# Side-chain swaps in a minibinder against a bacterial acyltransferase

Target acyltransferase: MNKVKRLSLLFRGKSLRLWKFISNEHYRSVSYRYFRDCGVVFKGKPKYINYDVDFDLTEPNKIFVGENTVIAKGTVLLTHDFSIECGLVAIGETQPDYEMQFLKEIHIGRDSFIGARSFILPGTIIGNNCIIGSGSVVSGKVPDNSIYAGNPAKFIAHTDEWARRKLKEKEYVKGTCKVK

Starting binder, 65 residues: GRFYFFDEEFLKFLKALSKIESELSEEFRKQLEKVLEEGENVSREEVIELMSLAWELAEEMFFEN

Predicted starting complex, target first:
């Protein structure tokens, strides 16, 4: 990437917090375009991605995010992990010229919610209509219509059943910003 | 007092953008001067317009290079 493109992305990235402060409506559009131009592969416009979400875009791997999905503040999506090298040192199986790593892409489906300060590990595949609880560490496959939480993240409930129970309880309220 | 929507580092970016040769640069420079001159009296809408022009310039930089 040439210097002019890097400068463009640097400015746009730094501006996102101001955009969120001055206009939430504009924020959703500009943040989407910013992350797309950084290399995140969107399968449709997300609902909301917080400006501080950390996408590890180590080539050649991609991170795919589905339409209408939310990724909440402080979430880290990792496509690479050198922890395997530490393990190889412990068993004397290192390579002389290279450190070993896990290097795998991430997929997140449509209509899903990734809770704040979650860690999405290399190779994670999260389906459609999924909810990841805040503070979770997620690896492997999260099937469609599932709620997972914890470290390591484990199945909690099916999204639709959980939602129907919450509908009966009605402890939720309207948000302060209208959705266009 | 003086209004400070922008820290000094961010102001440096805005001033750097104002030096780019583009059809949008003159409009951006005028809006930047207006916002800086008004200080605390600047409206939210005036800041949004400035940021929209700055964003458009930054996208132009990205896609035309």
């Amino acid at each position: 990437m040439n210097k002019v493109k890097r400068l463009s992305l640097l400015f746009r990235g730094k501006s996102l917090r101001l955009w969120k402060f001055i206009s939430n409506e504009h924020y959703r559009s500009v943040s989407y375009r910013y992350f797309r131009d950084c290399g995140v592969v969107f399968k449709g416009k997300p609902k909301y991605i917080n400006y501080d979400v950390d996408f590890d875009l180590t080539e050649p791997n991609k991170i795919f995010v589905g339409e209408n999905t939310v990724i909440a503040k402080g979430t880290v999506l990792l496509t690479h992990d050198f922890s395997i090298e530490c393990g190889l040192v412990a068993i004397g199986e290192t390579q002389p010229d290279y450190e070993m790593q896990f290097l795998k892409e991430i997929h997140i489906g449509r209509d899903s919610f990734i809770g704040a300060r979650s860690f999405i590990l290399p190779g994670t595949i999260i389906g459609n209509n999924c909810i990841i609880g805040s503070g979770s560490v997620v690896s492997g496959k999260v099937p469609d219509n599932s709620i997972y939480a914890g470290n390591p993240a484990k199945f909690i409930a099916h999204t639709d059943e959980w939602a129907r129970r919450k509908l009966k309880e009605k402890e939720y309220v309207k948000g302060t910003c209208k959705v266009k | 007092g003086r209004f400070y929507f922008f820290d000094e580092e961010f102001l440096k970016f805005l001033k750097a953008l104002s030096k780019i040769e583009s059809e949008l640069s003159e409009e951006f420079r005028k809006q930047l001067e207006k916002v800086l001159e008004e200080g605390e009296n600047v409206s939210r809408e005036e800041v949004i317009e400035l940021m929209s022009l700055a964003w458009e310039l930054a996208e132009e930089m990205f896609f035309e290079n």

The site is mostly helical. Target F11, L18, W19, F21 and I22 form a hydrophobic surface, accompanied by the charged K14, R12, R33 and D37. The binder meets it with its N-terminal loop and its first and third helices. All structures, and every gain, loss or tie described here, are computed rather than measured. Each step is compared with the best design so far, and swaps always refer to binder residues.

## 1. F6->L + E59->Y

Predicted affinity falls sharply. Binder F6, in the loop, rests against target L18, while E59, in helix 3, forms salt bridges with target R12 and R33. Tyrosine cannot supply that charge, but the variant has no reliable modelled placement, and neither swap can be singled out. Both are dropped.

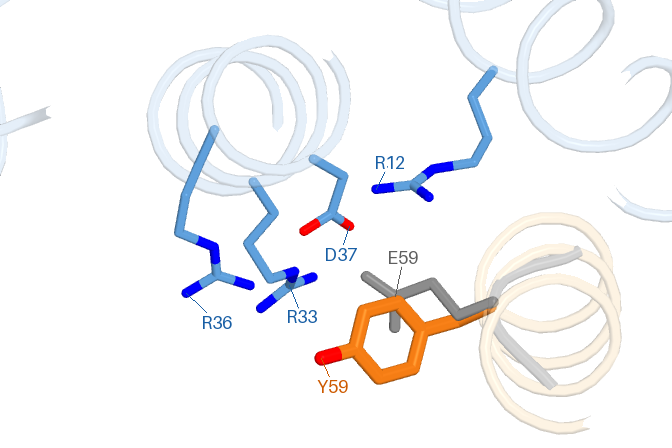
E59->Y beside target R12, R33 and D37, with the old side chain gray, the new one orange and target residues blue. Each close-up shows one of several predicted models, with close polar atoms joined by dashes; the discussion ignores those that don't recur across predictions.

## 2. F5->M + F62->K

This pair is far inferior by the score and is discarded. Binder F5 covers target L18, F21 and I22, and F62, in helix 3, lies against target K5, S8, L9 and D37. Aromatic rings disappear from opposite ends of the interface, and the modelled complex is too uncertain to show what their replacements do.

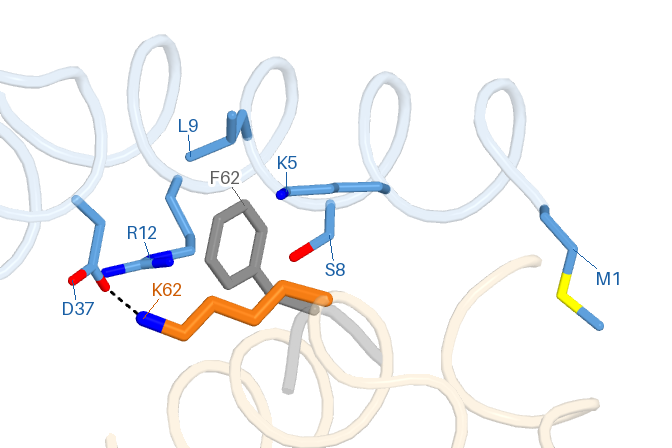
F62->K near target K5, S8, L9 and D37.

## 3. W55->T

Predicted binding is stronger, and T55 is carried forward. In helix 3, the tryptophan spans target R12, L16, W19, V30 and Y34. Threonine keeps V30 and hydrogen-bonds to W19. Nearby, binder E59 settles against target R33 and is no longer close to the like-charged D37, although binder F13 and R44 lose some contact. A small polar residue may simply fit here better than a bulky ring.

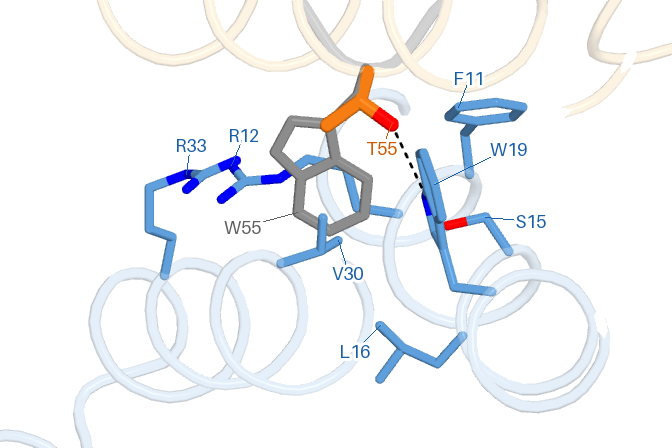
W55->T among target R12, L16, W19 and V30.

## 4. M51->W + N65->L

Predicted affinity drops steeply, so neither swap stays. In helix 3, tryptophan adds target F11 and S15 to methionine's partners L18, W19 and I22, but binder F6 loses L18. At the C-terminus, leucine gives up the backbone hydrogen bond to target N2 and only grazes V4. Either crowding or a loosened tail could be responsible.

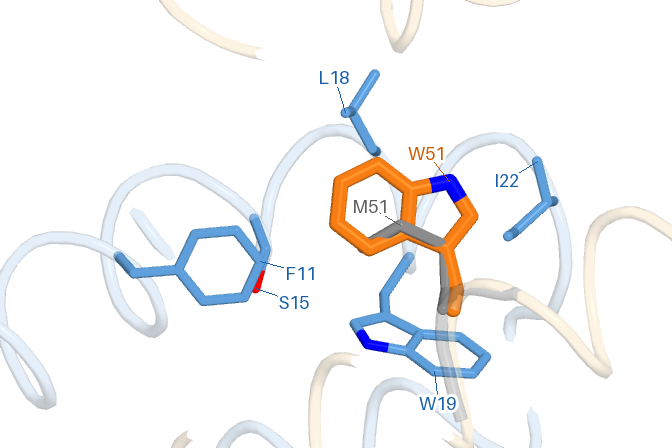
M51->W against target F11, S15, L18, W19 and I22.

## 5. V47->Q + E59->L

The variant is much inferior by the score and is set aside. Both positions are in helix 3. Glutamine loses valine's contact with target I22, and binder I48 and M51 lose I22 too. Leucine still touches target R12 and R33 but cannot form salt bridges. Hydrophobic cover and charge pairing go together, so their costs cannot be separated.

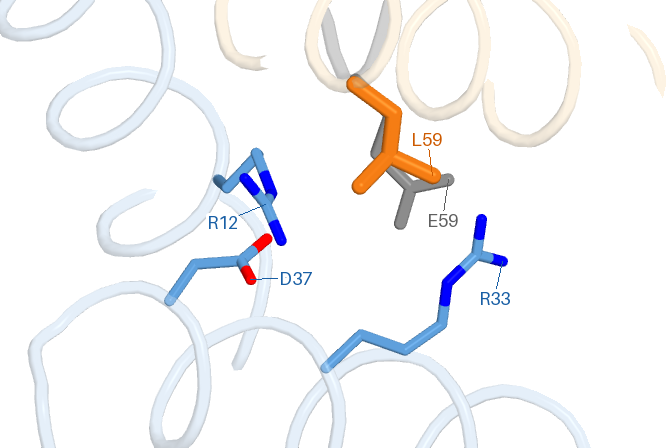
E59->L beside target R12, R33 and D37.

## 6. E9->A + S52->E

Predicted affinity holds about level, and the pair is not adopted. Alanine in helix 1 removes the salt bridge to target K14. In helix 3, glutamate hydrogen-bonds to target H26, which serine only brushes. The effects may cancel, or both may be small.

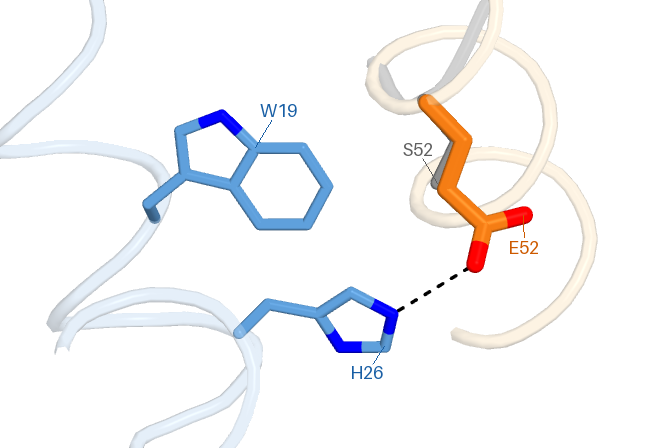
S52->E near target W19 and H26.

## 7. M61->L

The score shows little difference, so M61 stays. Near the end of helix 3, methionine leans on target V4, which the shorter, branched leucine hardly reaches. This peripheral contact seems to contribute little.

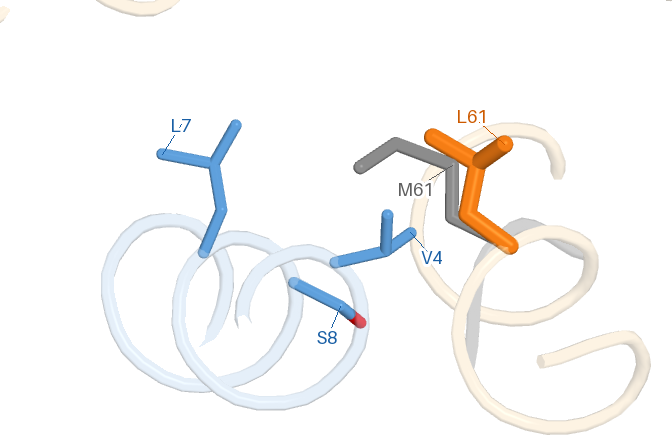
M61->L near target V4, L7 and S8.

## 8. K15->L

Predicted binding is essentially unchanged, and K15 is retained. Neither lysine nor leucine at this helix 1 position makes lasting contact with the target, which probably explains why removing the charge matters so little.

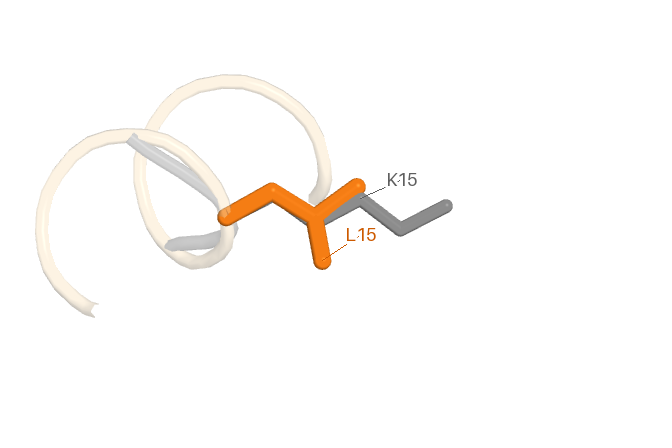
K15->L, with no target residue near enough to draw.

## 9. F5->M + I48->E

Predicted binding is weaker, and the pair is dropped. Methionine fails to hold the ring's contacts with target L18, F21 and I22. In helix 3, isoleucine sits against target I22 and S23, whereas glutamate only skims them. Placing a charge beside this hydrophobic patch may be costly, but the loop changes too.

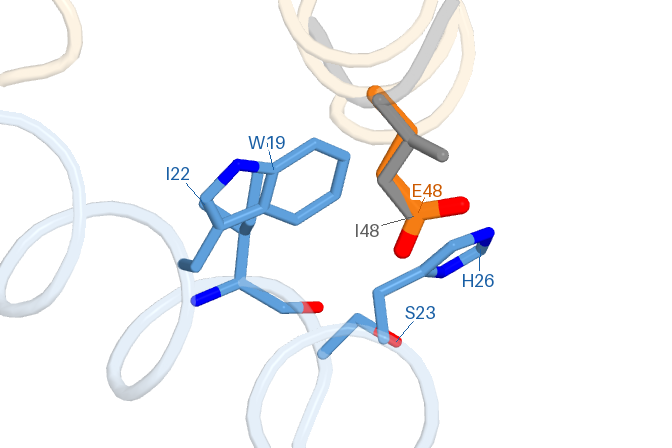
I48->E near target W19, I22, S23 and H26.

## 10. F5->L + I48->E

Predicted affinity falls a long way, and neither swap is kept. Leucine reaches only target L18. Glutamate hydrogen-bonds to target H26 but leaves I22, as does binder V47. Only position 5 differs from step 9, so methionine appears to be better tolerated than leucine alongside E48, though the contacts do not clearly explain why.

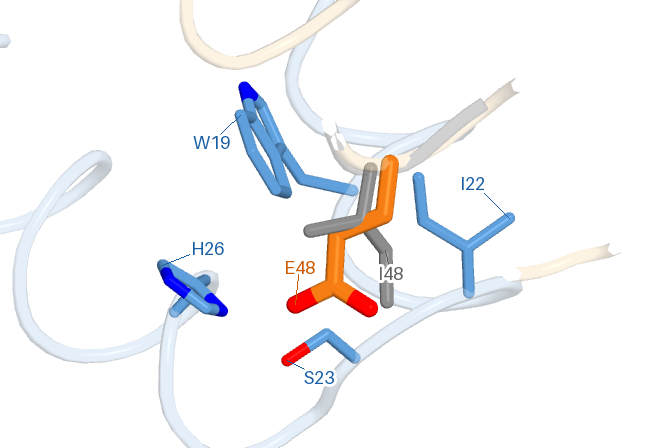
I48->E with target W19, I22, S23 and H26.

## 11. F62->Y

The two designs are about even by the score, so F62 remains. Tyrosine preserves the ring's contacts with target K5, S8, L9 and D37, and adds a hydrogen bond to the D37 backbone. A hydroxyl must shed water to form such a bond, which may leave little net gain.

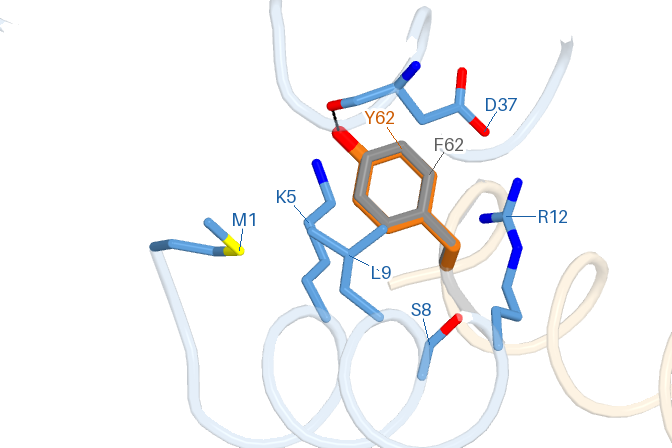
F62->Y among target K5, S8, L9 and D37.

## 12. F62->K

Predicted binding is much weaker, and the swap is discarded. Of the ring's partners, lysine keeps only target K5. Binder T55 also loses target V30, and N65 slips off V4. Since tyrosine is tolerated, this spot seems to need a broad ring rather than a flexible, charged chain. This swap could be enough to account for the loss in step 2.

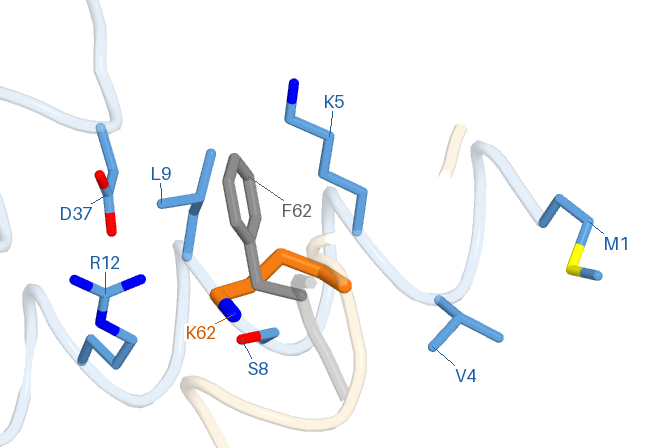
F62->K beside target K5, S8, L9 and D37.

## 13. E59->R

A large fall in predicted affinity follows, so E59 stays. The salt bridges to target R12 and R33 give way to a positive charge close to R12, R33 and R36, and binder T55 loses target V30. Repulsion is the likely cause. A need for negative charge here would also fit the tyrosine and leucine variants of steps 1 and 5.

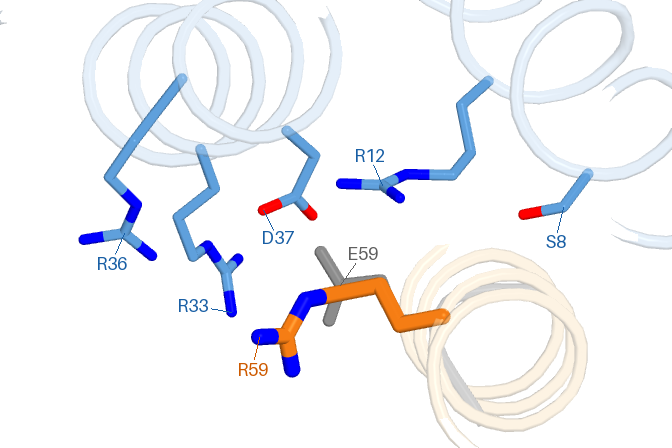
E59->R facing target R12, R33 and R36.

## 14. R2->Y + F5->M

Predicted affinity rises, and this becomes the best design so far. In the N-terminal loop, arginine has no stable target partner, but tyrosine lies against target F21 and I22. Methionine now maintains phenylalanine's contacts with target L18, F21 and I22, while binder I48 loses target S23. Wider cover of the hydrophobic patch plausibly helps, but neither swap is tested alone, so the credit belongs to the pair.

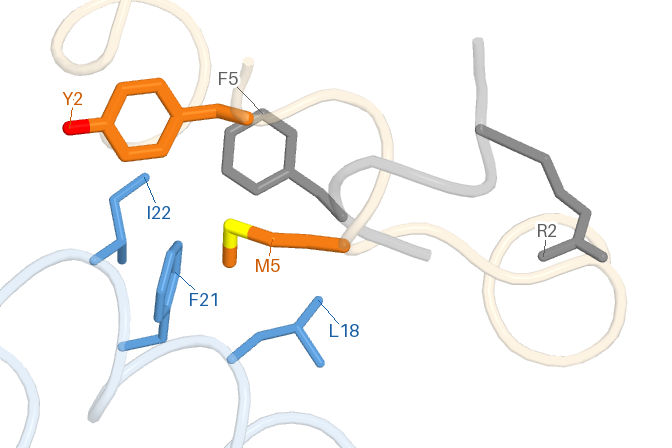
R2->Y + F5->M against target L18, F21 and I22.

## 15. L57->V + M61->L

Predicted binding stays about the same, and the pair is not taken up. Position 57, in helix 3, is out of steady contact with either side chain. L61 keeps target V4 but loses methionine's contact with S8, and binder Y2 loses target F21. These losses appear inexpensive.

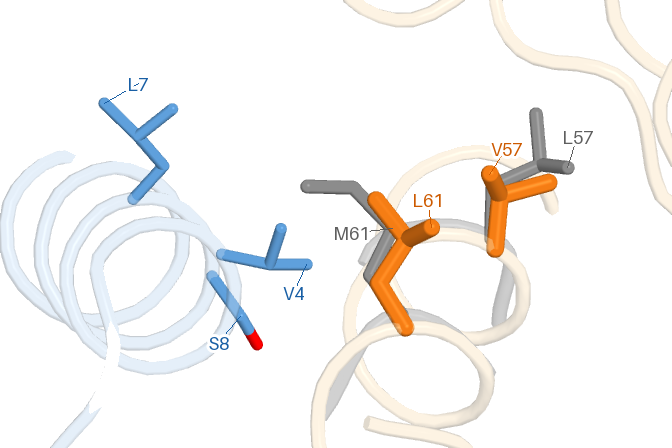
L57->V + M61->L near target V4, L7 and S8.

## 16. M61->L

Predicted affinity hardly moves, so methionine is retained. Leucine again touches target V4 without S8. As in step 7, either hydrophobic side chain seems adequate at this edge.

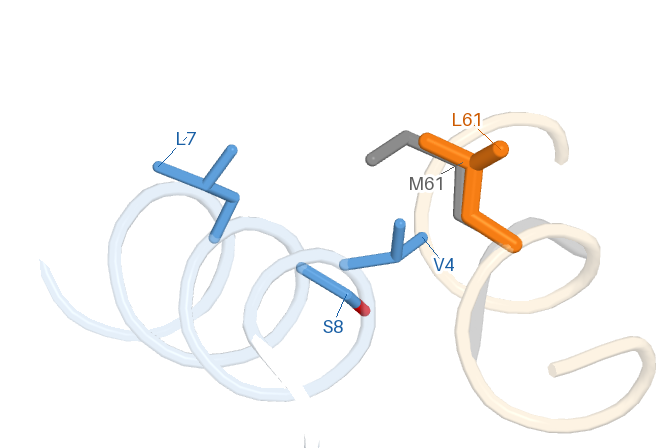
M61->L beside target V4, L7 and S8.

## 17. L17->E

The variant is inferior by the score, and L17 stays. From helix 1, leucine helps enclose target F11, whereas glutamate makes only glancing contact. A carboxylate is probably a poor substitute for hydrocarbon beside this nonpolar ring.

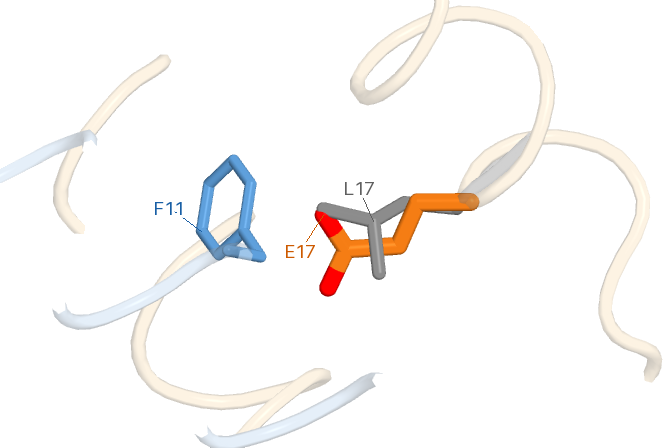
L17->E next to target F11.

## What this target wants

The best design overall comes from step 14 and carries R2->Y + F5->M + W55->T. Its predicted binding is far stronger than that of the start, and its interface is modelled with confidence.

Final binder: GYFYMFDEEFLKFLKALSKIESELSEEFRKQLEKVLEEGENVSREEVIELMSLATELAEEMFFEN

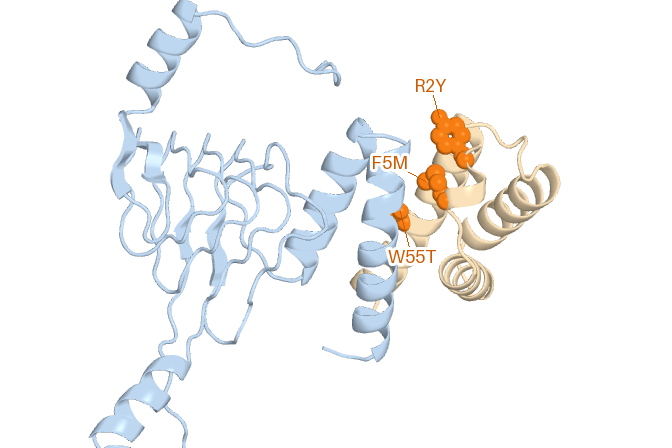
The final complex, with the target pale blue, the binder pale orange and the side chains that differ from the start as orange spheres.

The predictions favor hydrophobic cover over two neighboring areas. Binder F10, F13, L14, L17, A54 and A58 surround target F11, although only L17 is probed among them. Binder Y2, M5, F6, V47, I48 and M51 cover the patch formed by target L18, W19, F21 and I22.

Along helix 3, they favor a small hydrogen-bonding threonine at binder position 55, glutamate at 59 facing target R12 and R33, and phenylalanine or tyrosine at 62. Positions 15, 57 and 61 tolerate the swaps tried.

They argue against positive charge at binder positions 59 and 62, glutamate at 17 and tryptophan at 55. Polar residues at 47 or 48 and extra bulk at 51 also look unfavorable, though that evidence comes only from paired swaps.